# Side-chain changes in a nanobody designed against a YbaB/EbfC family protein

The target was a YbaB/EbfC DNA-binding family protein from Rhodococcus.

Target sequence: MTEPLEGLISRGQRALNSMQGAAETLAGLRIVHRSPDGVVEVEVDSHGAVVGLDLAPDLTRESASRLGSIIVATAETAARDALARREVILRDMQSSLTET

Starting nanobody, numbered sequentially along the chain: EVQLVESGGGLVQPGGSLRLSCAASGRTSSIQIMAWFRQAPGQEREFVAGIDWGGSRTLYADSVRGRFTNSRDNSKNTLYLQMNSLRAEDTAVYYCAASIRYYYDDWDDEARYDYWGQGTLVTVSS

A model of the two together, with the target as the first chain:
């Protein structure tokens, strides 16, 4: 005899699958930003943490202070975009949960 | 892994219209950018249009701006390219491409794209 508990378990399993899918997408998310002058390229994960940094091969005309400022600004922009993209991924998961 | 399949190519007269489709399958949740490229005979492949798959940003090559429109159907994981006011110079094989990394700039760089379709031929001739 099927009872309300069996329905609750099925809904829980579908929700878990949807959340696991979002978690996998977030775990693989990489956001890449290049500075306007092309000197710096930063890669961040879904939390905005820097996981990669590429610098132009010829930096002889850049001061250390200016380069540091470019790196920070580029990383900040990438992190802001990562937060925005995380929101989209989570919103898609939320929509999936409400379609039952 | 992601698979991309283009369709909708064909023969059309100048001034006519076509709509291309690119159906994505596999791990489609990993897609961040989708784009159309094209290659005319004897030419290098060139960027046509791109779309931020997770957002609403779109970019167009100057040669197609105002005539071509990118759009997507999230429920079908399908990218569309509506091509209006077609010209002879639009004759090319059109390729769909997808990136699993989000790049803010340089969407016209082929190296940014991880997966490619087989192409669909569009011929504009009277």
């Amino acid at each position: 005899m099927t009872e309300p508990l069996e329905g609750l378990i099925s809904r829980g399993q579908r929700a878990l699958n949807s959340m696991q899918g979002a978690a996998e997408t977030l775990a693989g998310l990489r956001i890449v930003h290049r500075s306007p002058d092309g000197v710096v390229e930063v890669e961040v994960d879904s939390h905005g943490a820097v996981v990669g940094l590429d610098l132009a091969p010829d930096l002889t005309r850049e001061s250390a202070s200016r380069l540091g400022s470019i790196i920070v600004a580029t990383a900040e922009t990438a992190a802001r975009d990562a937060l925005a993209r995380r929101e989209v991924i989570l919103r898609d998961m939320q929509s999936s949960l409400t379609e039952t | 892994e992601v698979q991309l399949v283009e369709s909708g190519g064909g023969l059309v007269q100048p001034g006519g219209s076509l709509r291309l489709s690119c159906a994505a399958s596999g791990r489609t949740s990993s897609i961040q950018i989708m784009a159309w490229f094209r290659q005319a005979p004897g030419q290098e492949r060139e960027f046509v249009a791109g779309i931020d798959w997770g957002g609403s940003r779109t970019l167009y090559a100057d040669s197609v701006r105002g005539r071509f429109t990118n759009s997507r159907d999230n429920s079908k994981n399908t990218l569309y390219l509506q091509m209006n006011s077609l010209r002879a110079e639009d004759t090319a094989v059109y390729y769909c491409a997808a990136s699993i990394r989000y790049y803010y700039d340089d969407w016209d760089d082929e190296a940014r794209y991880d997966y490619w379709g087989q192409g669909t031929l569009v011929t504009v001739s009277s």

All structures and outcomes described here were predicted computationally, and none was verified by experiment.

Round 1. The first change was Arg112→Ile in the nanobody's CDR3, where arginine formed a salt bridge with target Glu41 but lay near the like-charged target Arg34. In the predictions, the change appeared favorable to binding, and the variant became the working design. Ile112 only grazed Arg34, but binder Asp106 now packed against that arginine and binder Asp109 gained a salt bridge to it. Removing a competing positive charge probably let the aspartates engage Arg34, outweighing the lost bridge.

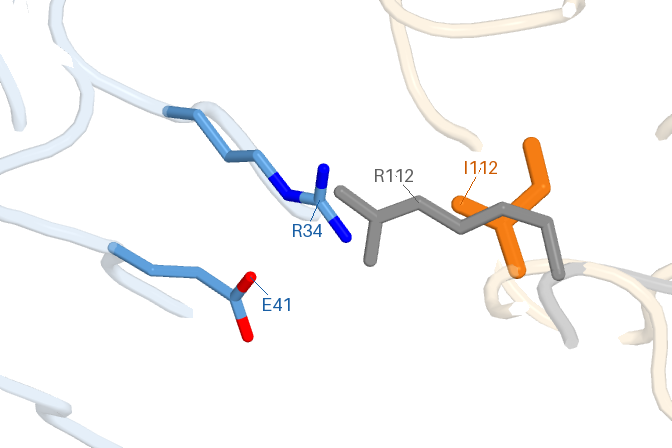
Arg112→Ile beside target Arg34 and Glu41, with the old side chain in gray, the new one in orange and target residues in blue. In every panel, a dashed line is a polar contact in that particular model; the description keeps to bonds found in a majority of the models.

Round 2. Gly54→Asp altered a CDR2 residue that lightly touched target Arg85 and Val88. Against the working design, the variant lost on predicted affinity and was dropped. It could not be placed reliably on the target. Despite the nearby arginine, a carboxylate may have been poorly suited to a partly nonpolar surface that also carried target Asp92.

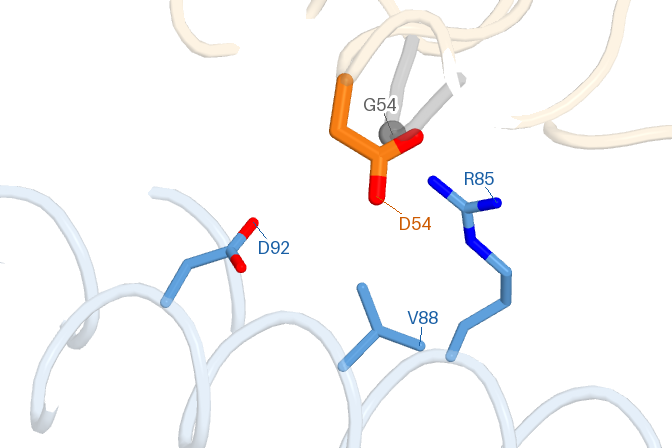
Gly54→Asp with target Arg85, Val88 and Asp92.

Round 3. Asp52→Asn, also in CDR2, replaced the residue that formed a salt bridge with target Arg85. The variant's modelled binding fell far below that of the working design, and it was discarded. No dependable bound arrangement emerged. Because asparagine keeps roughly the shape of aspartate, the missing negative charge was the likely cause.

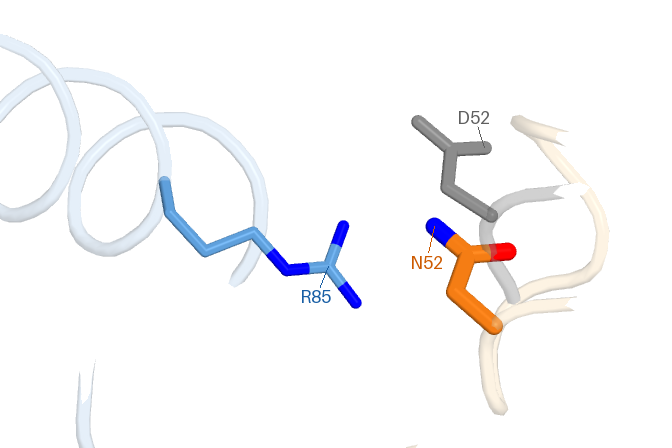
Asp52→Asn with target Arg85.

Round 4. Asp106→Tyr changed a CDR3 residue that both packed against target Arg34 and formed a salt bridge with it. Predicted binding was essentially preserved, and the working design kept its aspartate. Tyr106 still lay against Arg34 and added a hydrogen bond to the backbone of target Ser35. These contacts apparently compensated for the lost charge pair.

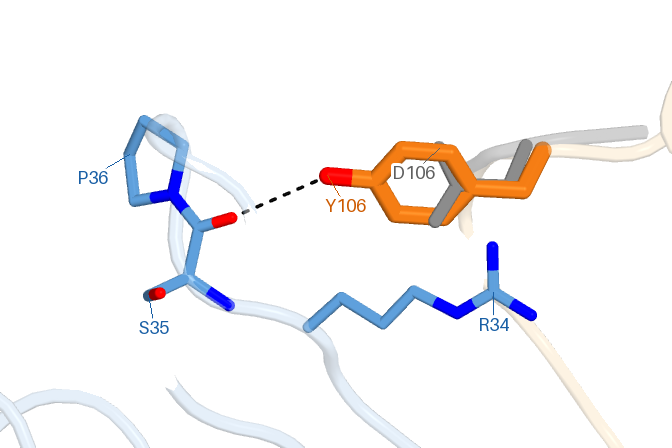
Asp106→Tyr with target Arg34, Ser35 and Pro36.

Round 5. Tyr103→Val shortened a CDR3 side chain that rested on Val32, in a strand of the target. The computed association was much weaker than in the working design, so tyrosine stayed. The variant's position on the target was uncertain. Valine is nonpolar but small and branched, and it probably could not cover the strand as the aromatic ring had.

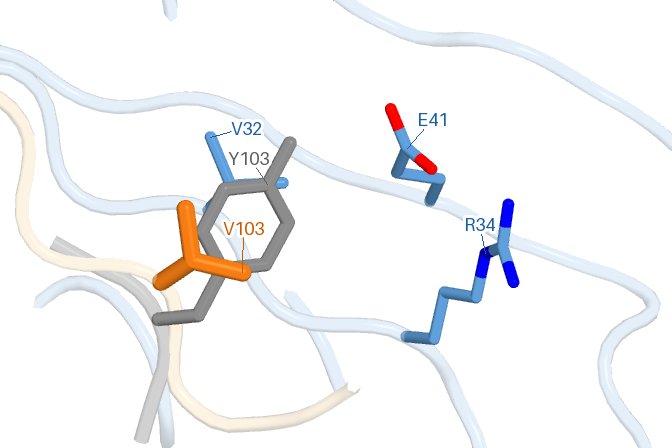
Tyr103→Val with target Val32, Arg34 and Glu41.

Round 6. Arg101→Asp reversed the charge of a CDR3 residue that lay against target Arg30 and Val32 and formed a salt bridge with target Glu43. The change appeared highly unfavorable to predicted binding and was rejected. No trustworthy complex was obtained. Aspartate would be expected to repel Glu43, and it lacks the long side chain that had supplied the packing.

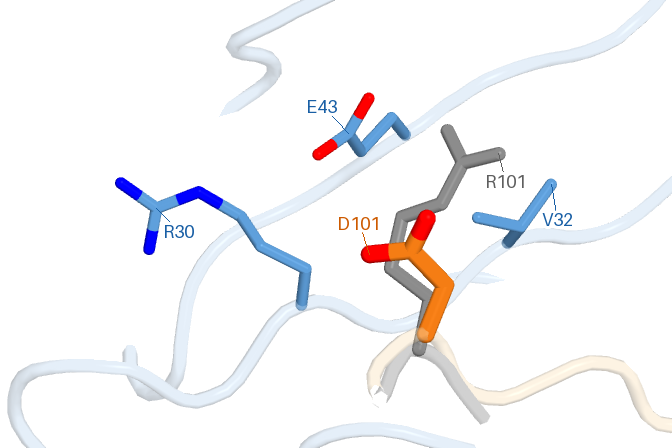
Arg101→Asp, with the variant superimposed on the earlier design's pose, beside target Arg30, Val32 and Glu43.

Round 7. Tyr103→Asp returned to the CDR3 tyrosine resting on target Val32. Against the working design, this variant lost heavily on predicted affinity and was set aside. Its binding mode was unresolved. Together with the valine result, this suggested a need for a large ring at this position, and a carboxylate near target Glu41 may have added repulsion.

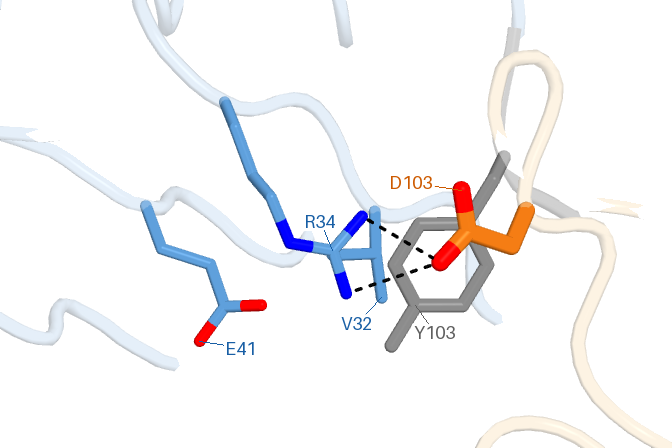
Tyr103→Asp with target Val32, Arg34 and Glu41.

Round 8. Tyr104→Asn changed the next residue of CDR3, which packed against Asp81 in a target helix. The variant's predicted binding far outperformed that of the working design, and the change was carried forward. Asn104 packed against the same aspartate, so the contacts did not explain the gain. A compact polar amide may simply have fitted better beside that charged residue.

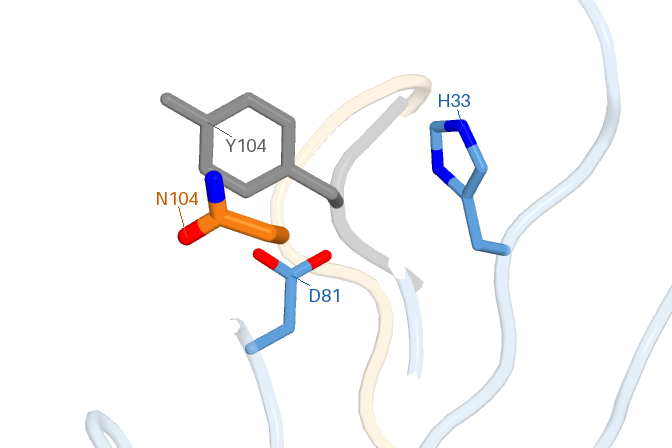
Tyr104→Asn with target His33 and Asp81.

Round 9. Gly54→Ile revisited the CDR2 glycine, which at this stage made only glancing contact with target Arg85 and Asp92. Modelled binding was greatly improved, and isoleucine joined the working design. Ile54 packed against target Arg85, Ile89 and Asp92 along the helix. It probably filled space that glycine had left empty, burying nonpolar surface without the charge that aspartate had brought.

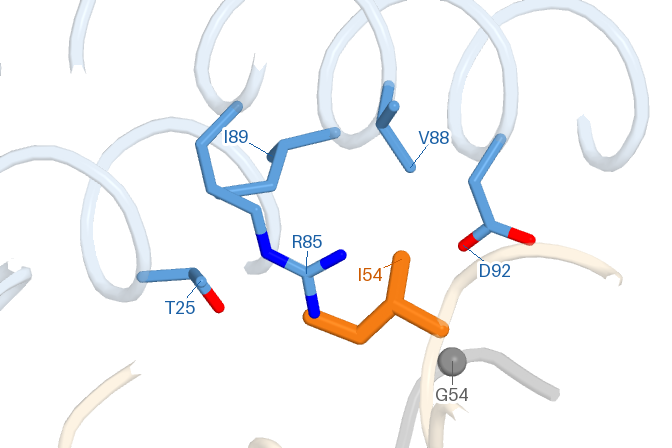
Gly54→Ile with target Thr25, Arg85, Val88, Ile89 and Asp92.

Round 10. Ile54→Met exchanged the new CDR2 isoleucine, with its contacts to target Arg85, Ile89 and Asp92, for a longer, unbranched residue. The predicted association was weaker than in the working design, and isoleucine was retained. Met54 kept Arg85 and Ile89 and reached target Thr25, but no longer packed on Asp92. Shape therefore seemed to matter as well as hydrophobicity, with the more rigid isoleucine fitting better.

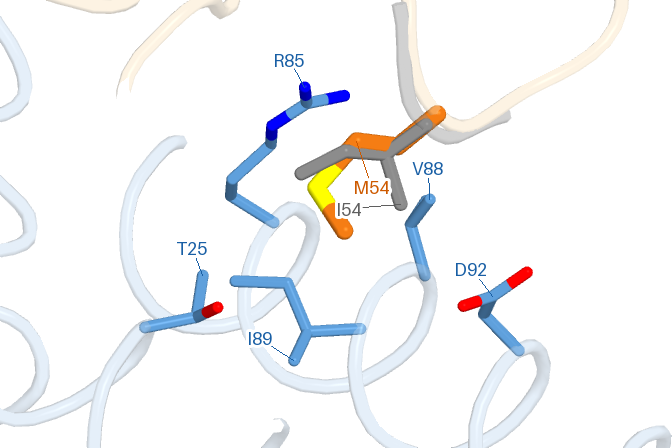
Ile54→Met with target Thr25, Arg85, Val88, Ile89 and Asp92.

Round 11. Tyr102→Phe removed the hydroxyl from a CDR3 residue that formed backbone-to-backbone hydrogen bonds with target Arg30 and Val32 and packed against target Ile31 and Arg85. In the model, the change seemed unfavorable to binding, and it was not kept. Phe102 made all the same contacts, but binder Ile54 lost its packing on target Asp92, as did binder Asp106 on target Arg34. The hydroxyl may have helped to seat the nanobody, although the local contacts did not show how.

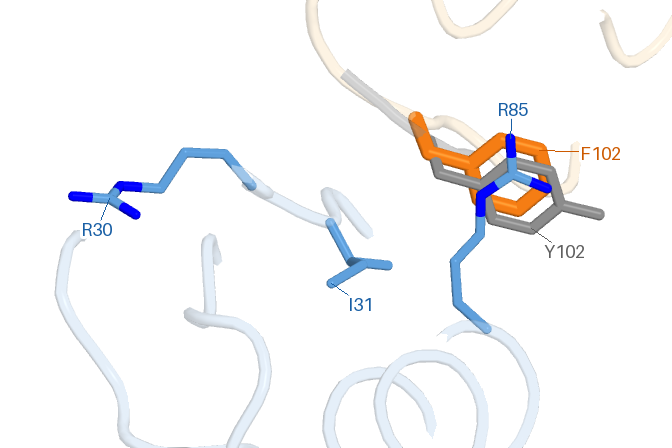
Tyr102→Phe with target Arg30, Ile31 and Arg85.

Round 12. Gly55→Tyr placed a ring at a CDR2 position that only brushed target Arg85 and Val88. Against the working design, the variant lost by a wide margin on computed affinity, and glycine remained. Tyr55 packed on both residues and hydrogen-bonded to the backbone of target Ala84 and Arg85, while binder Ile54 lost its hold on target Ile89 and Asp92. The bulky ring probably gained its contacts by displacing a more valuable neighbor.

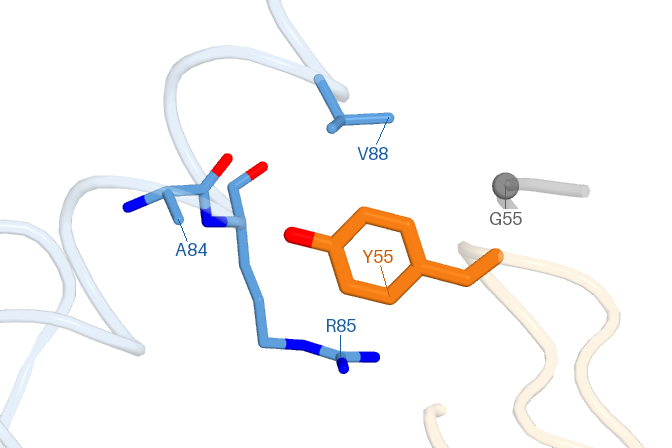
Gly55→Tyr with target Ala84, Arg85 and Val88.

Round 13. Tyr102→Glu replaced the CDR3 tyrosine that paired with the target backbone at Arg30 and Val32 and lay against target Ile31 and Arg85. The variant's predicted binding fell well short of the working design's, and it was abandoned. It had no well-defined placement on the target. Since phenylalanine had preserved the local contacts, the ring probably supplied packing that a flexible, charged side chain could not.

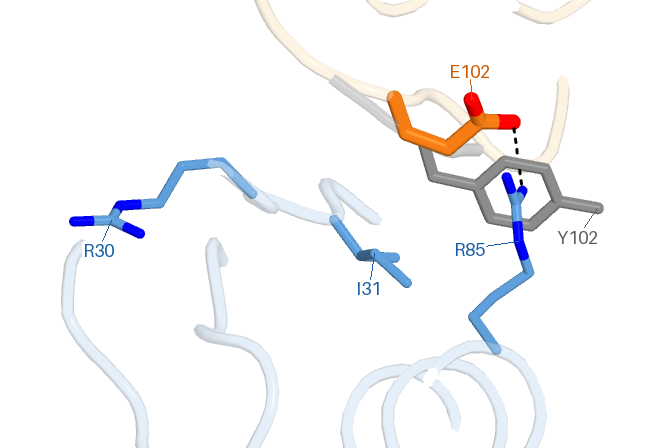
Tyr102→Glu with target Arg30, Ile31 and Arg85.

Round 14. Asp106→Ala truncated the CDR3 aspartate that packed and paired with target Arg34. Predicted binding was severely impaired, and the change was rejected. Ala106 scarcely reached Arg34. Binder Asn104 left target Asp81, instead forming a backbone hydrogen bond with target Val32 and both packing and hydrogen bonding with target His33, while binder Ile54 lost target Asp92. Given that tyrosine had been tolerated, position 106 seemed to need a side chain able to engage Arg34, though not necessarily a charged one.

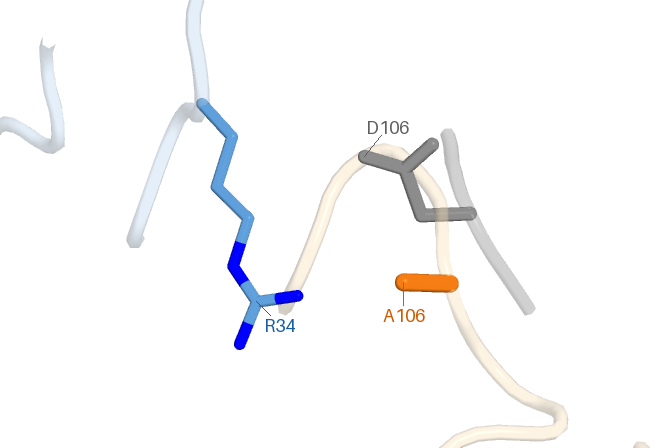
Asp106→Ala with target Arg34.

Round 15. Asp109→Asn neutralized the other CDR3 aspartate that formed a salt bridge with target Arg34. The modelled association was far weaker than in the working design, which kept Asp109. Asn109 made no persistent contact with the target, and binder Asp106 no longer packed against Arg34. The charge at position 109 probably helped to hold this part of the loop against the arginine.

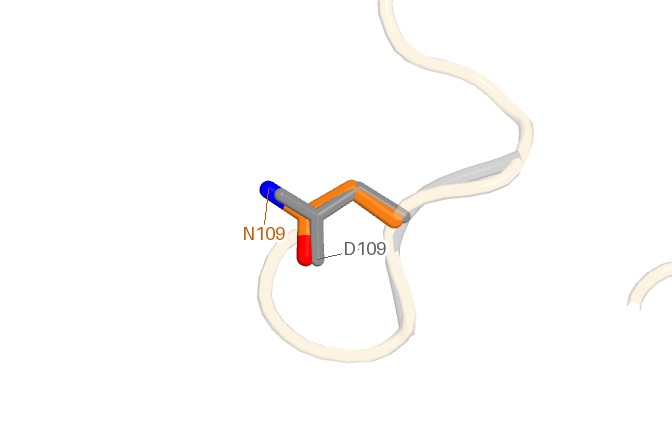
Asp109→Asn, with the earlier binder superimposed on the new pose and no target residue near enough to be drawn.

Round 16. Ala111→Met enlarged a CDR3 residue that had no stable contact with the target. The change seemed inconsequential for predicted binding, and alanine was kept. Met111 likewise formed no lasting contact, which suggested that this position lay outside the binding surface.

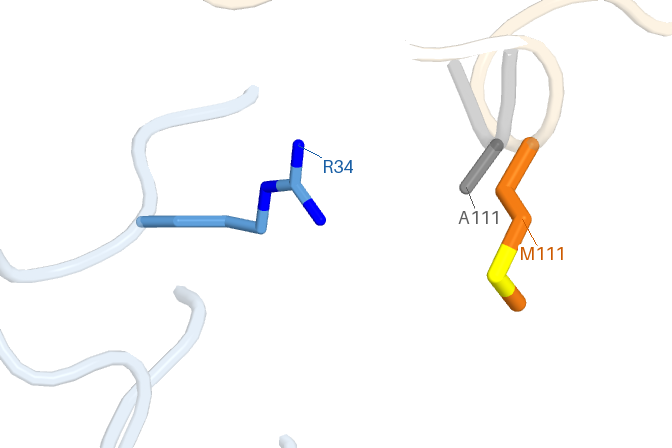
Ala111→Met with target Arg34.

The best design overall combined Arg112→Ile, Tyr104→Asn and Gly54→Ile. It was predicted to bind far better than the starting nanobody, and its interface was modelled with confidence.

Final sequence: EVQLVESGGGLVQPGGSLRLSCAASGRTSSIQIMAWFRQAPGQEREFVAGIDWIGSRTLYADSVRGRFTNSRDNSKNTLYLQMNSLRAEDTAVYYCAASIRYYNDDWDDEAIYDYWGQGTLVTVSS

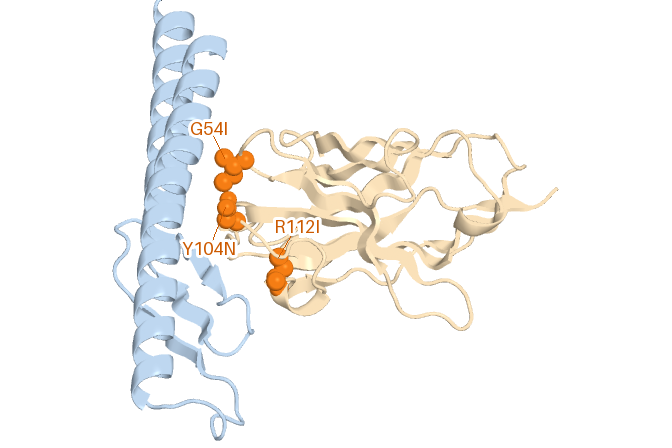
The final complex, with the target in pale blue, the nanobody in pale orange and the side chains that differ from the start as orange spheres.

Taken together, the predictions favored a binder that held both a strand and a helix of the target. On the strand, they favored a long, positive residue at binder position 101 to meet target Glu43, and tyrosines at 102 and 103 over target Ile31 and Val32, with the backbone of 102 paired to the strand. Target Arg34 was best served by a negative charge at binder position 109, aspartate or tyrosine at 106, and isoleucine rather than arginine at 112.

On the helix, the predictions favored binder Asp52 opposite target Arg85, which also received a hydrogen bond from Gln32 in CDR1, a position that was never varied. They also favored a branched, nonpolar isoleucine at binder position 54 against target Arg85, Ile89 and Asp92, and asparagine rather than tyrosine at 104 beside target Asp81. The changes to avoid, by these predictions, were neutralizing binder Asp52 or Asp109, placing acidic residues at 54 or 101 to 103, shrinking 103 or 106, removing the hydroxyl at 102, and crowding Ile54 with a bulky residue at 55.